The site on this bacterial DUF2283 domain-containing protein mixes two kinds of chemistry. Hydrophobic and aromatic side chains lie on its strands, while glutamates, aspartates and a few lysines lie among and around them. A binder has to cover the greasy patches while leaving the charges either paired or exposed to water.

Target sequence: MKDFKVIYDEEEDILYIAKEGKEEEVVELSPGVNVELDSSGKLIGIELFNASAILKDVIEPLDKRIKAA

Starting antibody Fv: VH: QVQLVQSGGGVVQPRRSLRLSCAASGFTFSDYVMHWVRQAPGKGLEWVAVISYDGSEKYYADSVKGRFTVSRDNSKNTLYLQMNSLRAEDTSVYYCARQSGMRPSKSPLGIRLATWGQGTLVTVSS VL: QPVLTQPPSASGSPGQRVTISCSGSSSYSERAAVNWYQQLPGTAPKLLIYSNNYRASGVPDRFSGSKSGTSASLAISGLQSEDEAVYYCAAADSSVPGGVVFGGGTKLTVL

The predicted pose of the binder on its target:
């Protein structure tokens, strides 16, 4: 059974979330967000540029909600 | 810190063999795709070979296919290039380089070689 | 496989802005993202720009990349003597997984 791996490249600030598979197509969903698809159109990978900025946009709002309680 | 330290270069006669090594440290080597890129004296960069994170996929430039073999030992954090049937035109500085991602790709969205070894000179002369 | 064409040389004075072009030879080049590498004398290449316009870690803001159609450009503003190097553009080779095509390189001289 193949599971997704999470790989953070600290040197380039790139988050890569992927599983084993043969890539057929890569699609840019938005600037800095790429997805890898196999021949069936199934997701086998996600690549996020500037990942620390994206994580900050999630973590900071969540932290504010926790503290307001 | 992320490092790739190369060894195994030298002067060798045509039709002989040589094995290059690239030792990795500062990152989880088994998570990354690895490449070999070469540069002939006074010339530009030429891609040579790629190997997937687990060694299951290997691809080569036409100029070296059938003569060169890329391999890796993830337990030793080491990438190799076995060069057989060497020719004068193989004379180059050989670089290893790390790619982000698990797999070799033909995607037009690019291949990033962010970390490079220091290079090792291979001279093939008769 | 695409061919990436760069001027063999470029020059500028300290503080000026210089641009280096990279032209693709095929329709694939319209879709192909361009990376830029800097090679200082006697050193390994260093990734400078990836995916057309993203700066690699530690690369100053005065380096920028852009792409329009089959043509990409590297711009260096506030030129400094340490920018004297050979600059390579690169794109994925459509014919082989993991394959990379490099341009011929542009030698930048800082006068």
């Amino acid at each position: 059974m193949k599971d997704f791996k999470v790989i953070y490249d600290e040197e380039e600030d790139i988050l890569y979330i992927a599983k084993e598979g043969k890539e057929e197509e890569v699609v840019e969903l938005s600037p800095g967000v790429n997805v890898e698809l196999d021949s069936s159109g199934k997701l086998i990978g996600i690549e996020l540029f500037n990942a620390s900025a994206i994580l900050k946009d999630v973590i900071e709002p969540l932290d504010k909600r926790i503290k307001a309680a | 810190q992320v490092q790739l330290v190369q060894s195994g270069g030298g002067v060798v006669q045509p039709r002989r063999s040589l094995r290059l090594s690239c030792a990795a440290s500062g990152f989880t080597f088994s998570d990354y795709v690895m490449h070999w890129v070469r540069q002939a004296p006074g010339k530009g960069l030429e891609w040579v070979a790629v190997i997937s994170y687990d060694g299951s996929e290997k691809y080569y430039a036409d100029s070296v296919k059938g003569r060169f073999t890329v391999s890796r030992d993830n337990s030793k954090n080491t990438l190799y290039l076995q060069m057989n049937s060497l020719r004068a035109e193989d004379t180059s500085v050989y670089y290893c380089a790390r790619q982000s991602g698990m797999r070799p790709s033909k995607s037009p969205l690019g291949i990033r070689l962010a970390t490079w070894g220091q290079g090792t000179l291979v001279t093939v002369s008769s | 496989q695409p061919v990436l064409t760069q001027p063999p040389s470029a020059s500028g004075s300290p503080g000026q802005r210089v641009t280096i072009s990279c032209s693709g030879s095929s329709s694939y080049s319209e879709r192909a993202a361009v990376n830029w590498y800097q090679q200082l004398p006697g050193t390994a290449p260093k990734l400078l720009i990836y995916s057309n316009n993203y700066r690699a870690s530690g690369v100053p803001d005065r380096f920028s990349g852009s792409k329009s159609g089959t043509s990409a450009s590297l711009a260096i503003s506030g030129l400094q003597s340490e920018d004297e190097a050979v600059y390579y553009c690169a794109a994925a080779d459509s014919s082989v997984p993991g394959g990379v095509v490099f341009g011929g390189g542009t030698k930048l001289t800082v006068l």

Residues are numbered sequentially along each chain, not by an antibody scheme. All structures and outcomes here were computed, and none was tested experimentally.

In the starting design, heavy CDR3 lay across the target's strands. Heavy CDR1 and CDR2 reached target Lys5, Glu20 and Lys22, while light CDR2 met target Phe49 and the acidic loop around Glu11.

The first trial combined heavy Asp31Gly with light Ser51Gly and Tyr54Phe. In heavy CDR1, Asp31 had paired with target Lys5 and touched Ile7. Both light CDR2 residues had rested against target Phe49, with Tyr54 also hydrogen bonding to the Gly32 backbone. The variant scored below the starting design. It had no reliable pose, so the cost of removing a charge and two hydroxyls could not be apportioned.

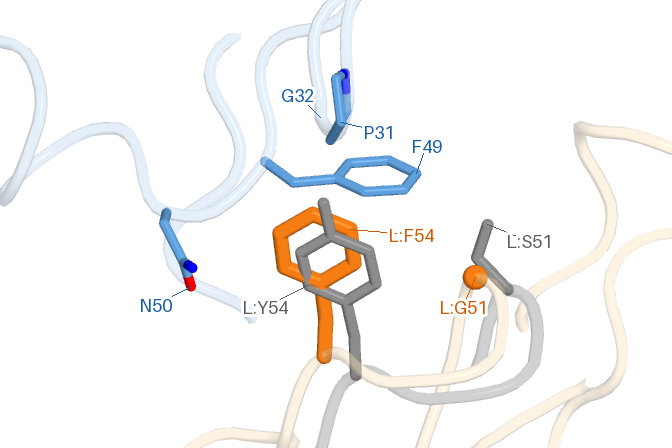
Light Tyr54Phe and Ser51Gly near target Gly32 and Phe49, with old side chains gray, new ones orange and target residues blue. Only one of the repeated predictions is pictured each time, with dashes for its possible hydrogen bonds; the discussion ignores those that don't recur across predictions.

Trial 2 made heavy Tyr53His, light Glu30Arg and light Ala56Arg. Heavy Tyr53 had hydrogen bonded to target Glu20, light Glu30 had no stable contact, and light Ala56 had grazed target Glu12. Predicted affinity was much higher, and all three changes were carried forward. Heavy His53 kept the hydrogen bond, light Arg30 stayed off the target, and light Arg56 formed salt bridges with target Glu11 and Glu12. Heavy Arg112 also switched from target Glu47 to Glu12. Positive charge beside the acidic loop was a plausible cause, though no change was tested alone.

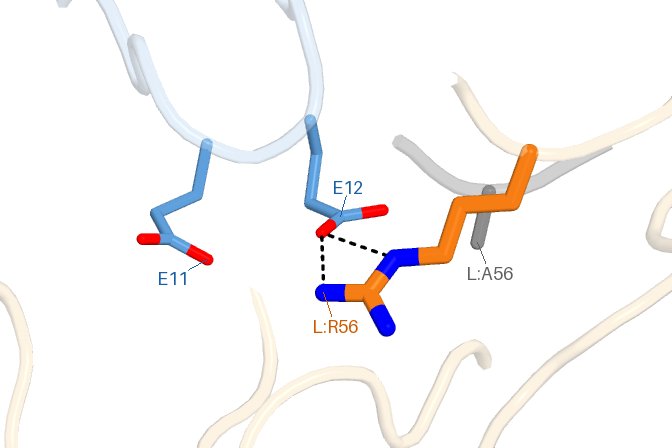
Light Ala56Arg beside target Glu11 and Glu12.

Trial 3 tested heavy Arg103Gln alone. This CDR3 arginine had paired with target Glu36, hydrogen bonded to Tyr16 and the backbone of Lys19 and Gly21, and lain against Glu23 and Ile44. The change was expected to reduce affinity sharply. No dependable pose emerged. Glutamine is shorter and neutral, and probably could not serve the carboxylate and the backbone together.

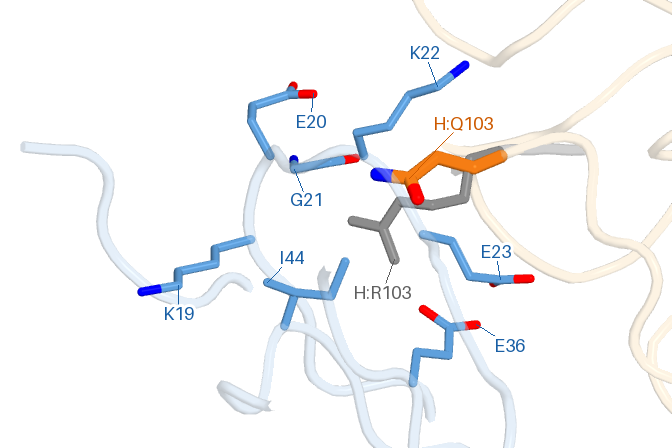
Heavy Arg103Gln, laid onto the earlier design's pose, near target Lys19, Gly21, Glu36 and Ile44.

Heavy Arg98Asn, heavy Arg112Asn and light Tyr54Gln came next. The two CDR3 arginines had paired with target Asp9 and Glu12 respectively, Arg112 also touching Ile14, while light Tyr54 now only brushed target Pro31 and Asn50. This variant badly underperformed the best design so far in silico. Its placement was uncertain, but removing two positive charges beside an acidic stretch was a likely liability.

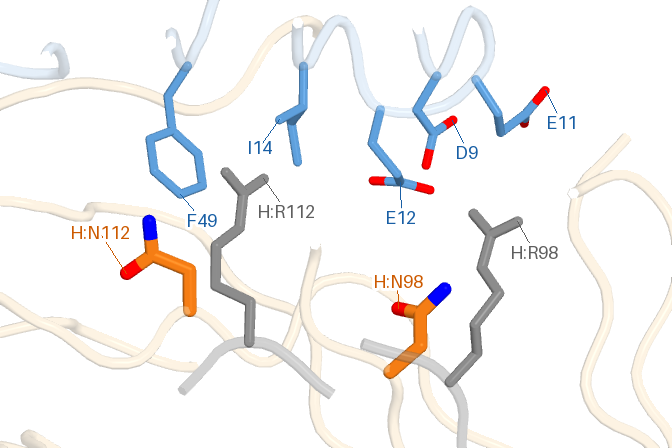
Heavy Arg112Asn and Arg98Asn near target Asp9, Glu12 and Ile14.

Trial 5 introduced heavy Tyr32His, Asp54Glu and Met102Tyr. Tyr32 had leaned on target Asp9, and Asp54 had sat near the like charge of target Glu20. Met102 had contacted target Lys5, Ala18, Lys19 and Tyr16, bonding to the tyrosine through its backbone. Predicted affinity fell steeply, and the pose was unresolved. A rigid ring may have fitted poorly where flexible methionine had lain, though the other changes could also have been responsible.

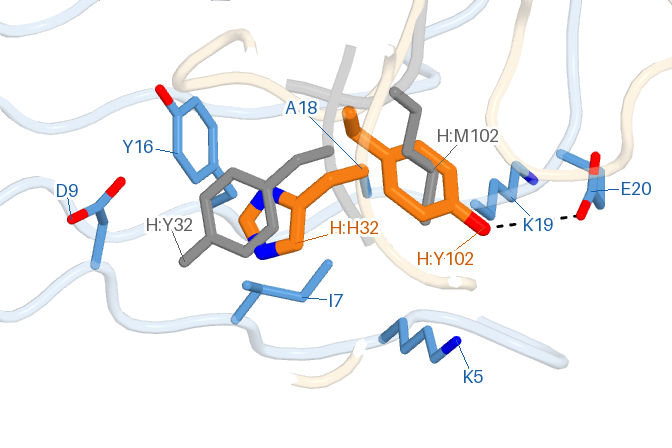
Heavy Met102Tyr and Tyr32His near target Lys5, Asp9, Tyr16 and Ala18.

In trial 6, heavy CDR3 received Pro104Tyr, Ser107Thr and Leu109Ile. The original residues had, in that order, skimmed target Glu23, contacted Val26, and covered Glu28 and Asn34. The set scored far below the best design so far. Heavy Tyr104 made a backbone hydrogen bond to target Glu23, Thr107 scarcely reached Val26, and Ile109 lay on Val26 and Asn34. Heavy Tyr32 and Ser100 both lost target Asp9, suggesting a shift that spread beyond the changed residues.

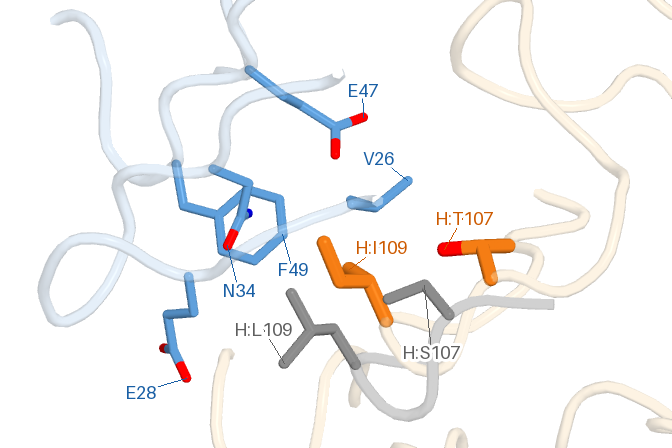
Heavy Leu109Ile and Ser107Thr near target Val26, Glu28 and Asn34.

Trial 7 brought together heavy Tyr32Phe, Glu57Asp and Ser100Lys. Tyr32 had touched target Asp9, Ser100 had hydrogen bonded to it, and Glu57 in CDR2 had paired with target Lys22. The combination was expected to hurt considerably. It gave no trustworthy pose. Lysine may have been too long for position 100, or aspartate too short to reach target Lys22.

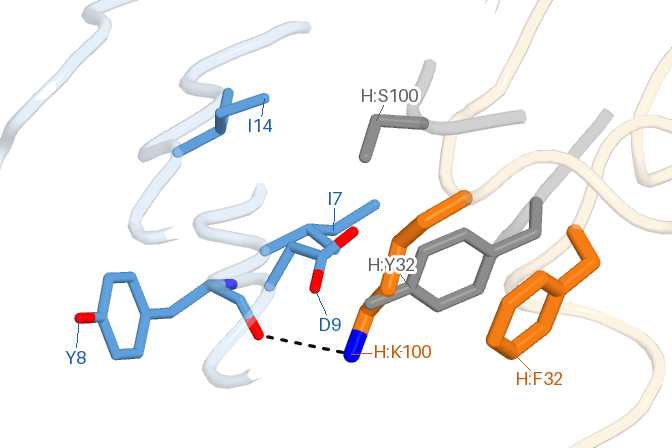
Heavy Ser100Lys and Tyr32Phe near target Ile7, Asp9 and Ile14.

Trial 8 made heavy His53Arg, Pro104Arg and Ala114Arg, at positions that had respectively hydrogen bonded to target Glu20, grazed Glu23 and touched Glu12. Predicted affinity was much lower. With no credible pose, the cause remained unclear, but a nearby glutamate was evidently not enough to justify an arginine at all three sites.

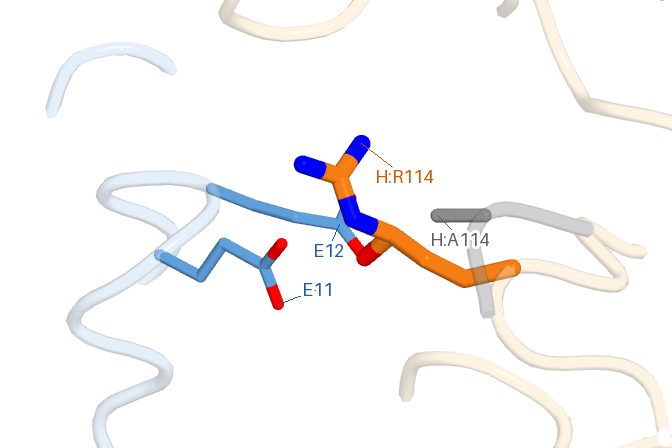
Heavy Ala114Arg beside target Glu11 and Glu12.

Heavy Tyr32Trp and Gly101Ile joined light Tyr50His in trial 9. Heavy Tyr32 had contacted target Asp9, heavy Gly101 had brushed Tyr16, and the light framework's Tyr50 had rested on Phe49. The variant underperformed in silico. Heavy Trp32 reached target Ile7 and Tyr16, heavy Ile101 met Tyr16 and Glu36, and light His50 kept Phe49. Heavy Met102 lost target Lys5, but overall the contacts did not explain the decline.

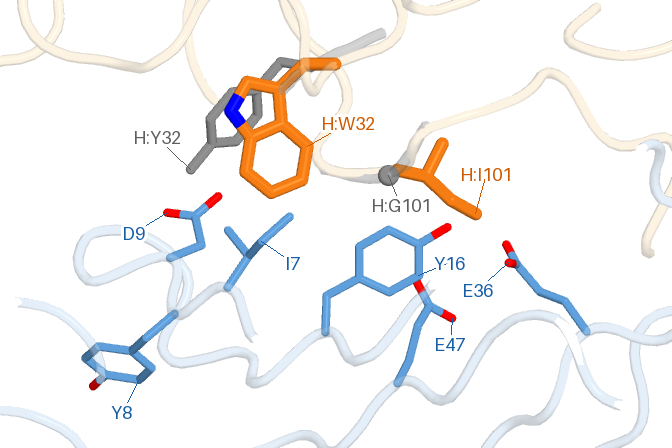
Heavy Tyr32Trp and Gly101Ile near target Ile7, Tyr16 and Glu36.

Trial 10 comprised heavy Tyr59Leu, Arg103Tyr and Leu109Phe. Tyr59 had hydrogen bonded to target Lys22, Arg103 had linked Glu36 to the backbone of Lys19 and Gly21, and Leu109 had covered Glu28 and Asn34. These changes were expected to reduce affinity greatly. Heavy Leu59 and Phe109 held no lasting contact, while Tyr103 bonded to target Lys5 and lay along Ala18, Lys19 and Glu20. Losing the arginine's network probably contributed, as it had appeared to with glutamine.

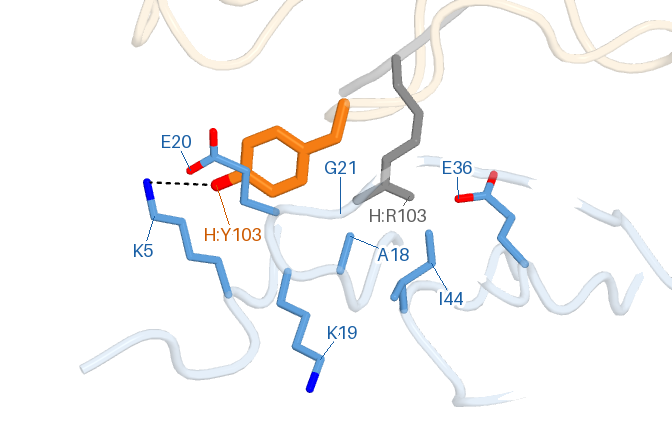
Heavy Arg103Tyr among target Lys5, Ala18, Lys19, Glu20 and Glu36.

For trial 11, the changes were heavy Tyr32Leu, Glu57Thr and Tyr59Trp. Tyr32 had sat against target Asp9, and both CDR2 residues had engaged Lys22. The result scored far below the best design so far. Heavy Leu32 touched target Ile7 instead, neither Thr57 nor Trp59 held the target, and light Arg56 lost its bridge to Glu12. Leaving target Lys22 without these partners may have been part of the cost.

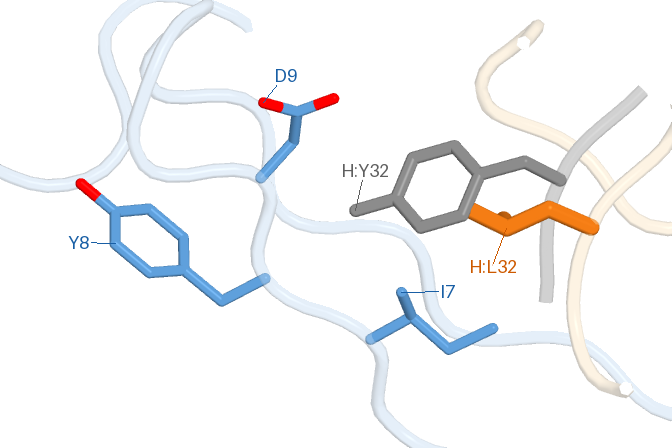
Heavy Tyr32Leu near target Ile7, Tyr8 and Asp9.

Trial 12 tried heavy Tyr32Arg, Glu57Asn and Leu109Asn, replacing a contact with target Asp9, a salt bridge to Lys22, and packing against Glu28 and Asn34. Predicted affinity dropped markedly. Heavy Arg32 paired with target Asp9 and Asn109 hydrogen bonded to Asn34, but Asn57 hardly reached Lys22 and Met102 lost its backbone bond to Tyr16. The new polar contacts apparently did not repay those losses.

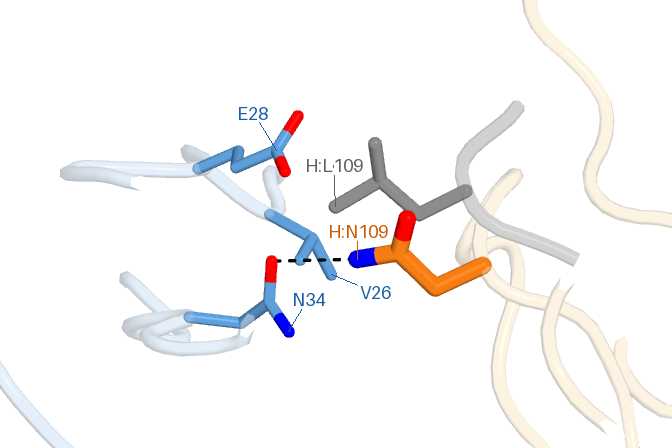
Heavy Leu109Asn near target Val26, Glu28 and Asn34.

In trial 13, heavy Tyr32Phe and Ser100Ala accompanied light Arg56Tyr. Both heavy residues had engaged target Asp9, and light Arg56 had bridged Glu11 and Glu12. The variant underperformed by a wide margin in silico. Heavy Phe32 still touched target Asp9, heavy Ala100 only grazed Asp9, Glu12 and Ile14, and light Tyr56 lay on Glu12. The lost salt bridges were a likely factor, consistent with trial 2.

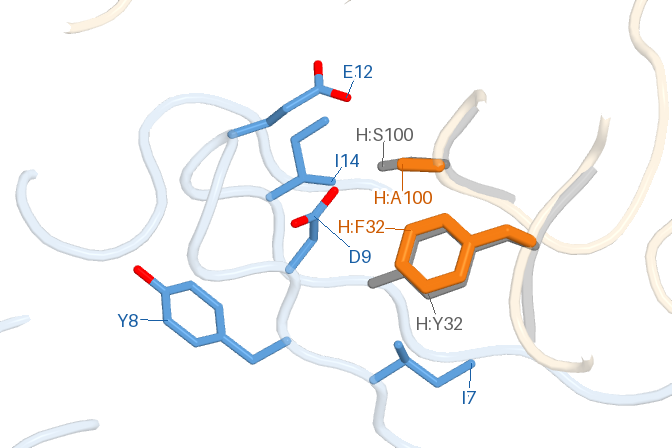
Heavy Ser100Ala and Tyr32Phe near target Asp9, Glu12 and Ile14.

Trial 14 isolated heavy Arg112Lys, where arginine had paired with target Glu12 and touched Ile14. Predicted affinity was essentially unchanged, and arginine was retained. Lysine preserved both contacts, suggesting that either long, positive side chain could serve here.

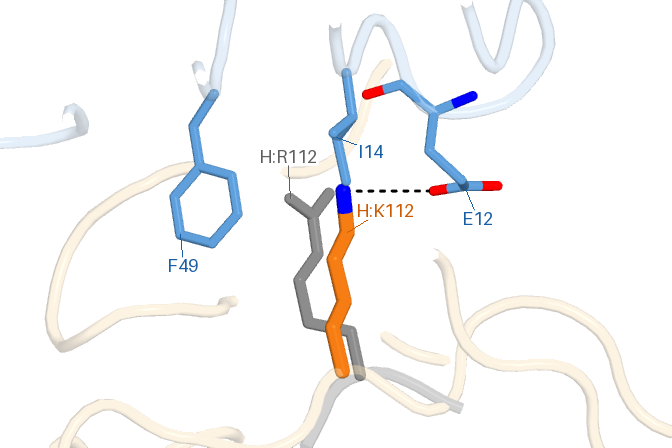
Heavy Arg112Lys near target Glu12, Ile14 and Phe49.

Trial 15 made the single change heavy Leu113Ser, at a CDR3 position with no persistent target contact. It was expected to enhance affinity and was carried forward. The serine did not hold the target either, but light Tyr50 gained contact with target Ile14 and a hydrogen bond to the Glu12 backbone, and light Ser51 met Phe49. The benefit therefore seemed indirect, perhaps because a smaller residue let the light chain settle closer.

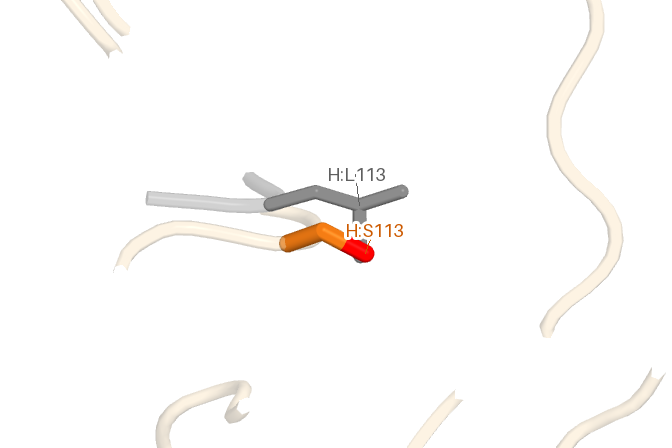
Heavy Leu113Ser, with no target residue close enough to be drawn.

On that background, trial 16 added heavy Tyr32Arg, heavy Pro104Gly and light Tyr54His. Heavy Tyr32 had contacted target Ile7 and Asp9, and Pro104 had skimmed Glu23. Light Tyr54 had bonded to the target's Gly32 backbone and lain on Phe49 and Asn50. The trio scored far below the best design so far. Heavy Arg32 kept target Ile7 and paired with Asp9, Gly104 still skimmed Glu23, and light His54 retained only Phe49. Heavy Met102 lost its backbone bond to target Tyr16, possibly because glycine loosened the loop.

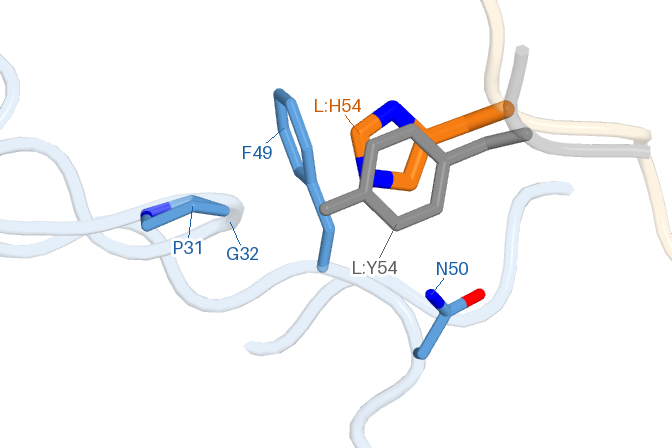
Light Tyr54His near target Gly32, Phe49 and Asn50.

Trial 17 combined heavy Arg98Tyr, heavy Ser100Lys and light Ser57Asn. Target Asp9 had formed a salt bridge with the first residue and a hydrogen bond with the second, while the third had brushed target Glu11. The changes were expected to hurt substantially. Heavy Tyr98 only grazed target Glu11, and light Asn57 bonded to the Glu10 backbone. Heavy Lys100 stretched along target Ile7 to Asp9 and bonded to the Tyr8 backbone without replacing the salt bridge. Heavy Asp31 also lost target Lys5, so broken charge pairs were a plausible cause.

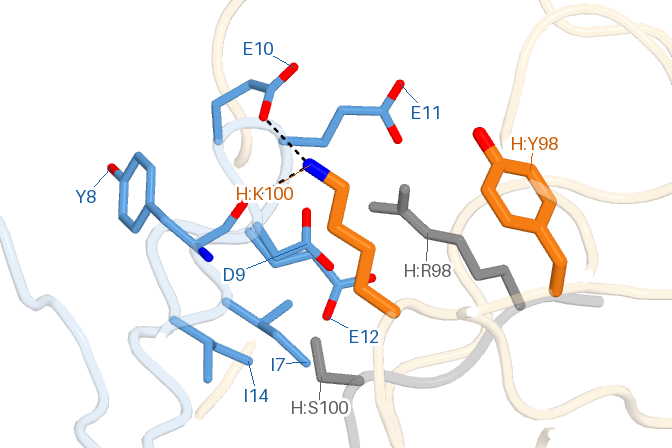
Heavy Ser100Lys and Arg98Tyr near target Ile7, Tyr8, Asp9 and Glu11.

Trial 18 made heavy Ser100Val, Ile111Val and Ala114Leu in CDR3. Ser100 had hydrogen bonded to target Asp9, Ile111 had touched Ile14, and Ala114 had touched Glu12. This variant outperformed the best design so far in silico and replaced it. Heavy Val100 nestled against target Asp9, Ile14 and Tyr16. Heavy Val111 met target Ile14, Glu47 and Phe49 and made a backbone hydrogen bond to Glu47, while Leu114 had no stable contact. Heavy Tyr32 and Ser113 gained hydrogen bonds to target Asp9 and Glu12 respectively, although Arg103 lost its bond to Tyr16. Better coverage of the hydrophobic strand surface was a reasonable explanation, but no single change could be credited.

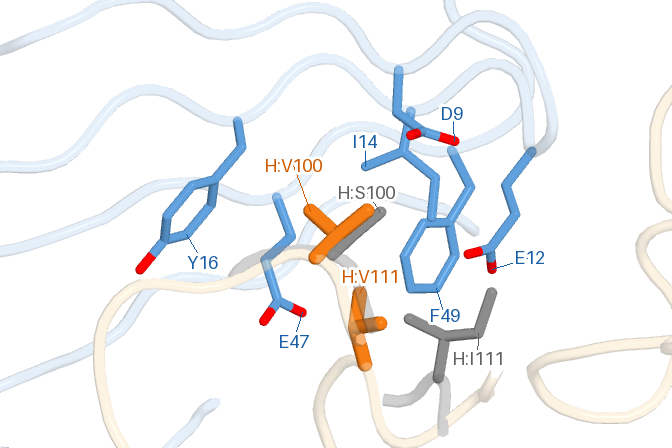
Heavy Ser100Val and Ile111Val near target Asp9, Ile14, Tyr16, Glu47 and Phe49.

That design was the best overall, with a confidently modelled interface and a predicted affinity far above the start. It carried heavy Tyr53His, Ser100Val, Ile111Val, Leu113Ser and Ala114Leu, with light Glu30Arg and Ala56Arg.

Final design: VH: QVQLVQSGGGVVQPRRSLRLSCAASGFTFSDYVMHWVRQAPGKGLEWVAVISHDGSEKYYADSVKGRFTVSRDNSKNTLYLQMNSLRAEDTSVYYCARQVGMRPSKSPLGVRSLTWGQGTLVTVSS VL: QPVLTQPPSASGSPGQRVTISCSGSSSYSRRAAVNWYQQLPGTAPKLLIYSNNYRRSGVPDRFSGSKSGTSASLAISGLQSEDEAVYYCAAADSSVPGGVVFGGGTKLTVL

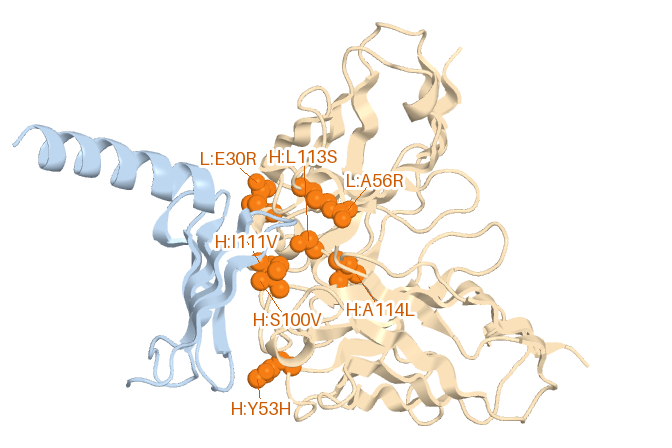
The final complex, with the target pale blue, the binder pale orange and side chains that differ from the start as orange spheres.

For this target, the predictions favored a compact hydrophobic centre bordered by well-placed charges. The clearest evidence, from single changes, supported arginine at heavy 103, joining target Glu36 to the backbone of Lys19 and Gly21, and serine over leucine at heavy 113. Arginine and lysine were comparable at heavy 112.

The remaining preferences were inferred from grouped changes. The predictions favored valines at heavy 100 and 111 and methionine at heavy 102 over target Ile14, Tyr16, Ala18 and Phe49, with light Tyr50 and Tyr54 also against Phe49. Arginines at heavy 98 and light 56 suited target Asp9 and Glu11, while heavy Asp31 and Glu57 matched target Lys5 and Lys22. Every variant that replaced heavy Tyr32, Pro104 or Leu109 scored lower, though each carried other changes too. The predictions argued against lysine at heavy 100, against giving up the salt bridges to target Asp9, Glu11, Lys22 and Glu36, and against adding arginines merely because an acidic residue was near.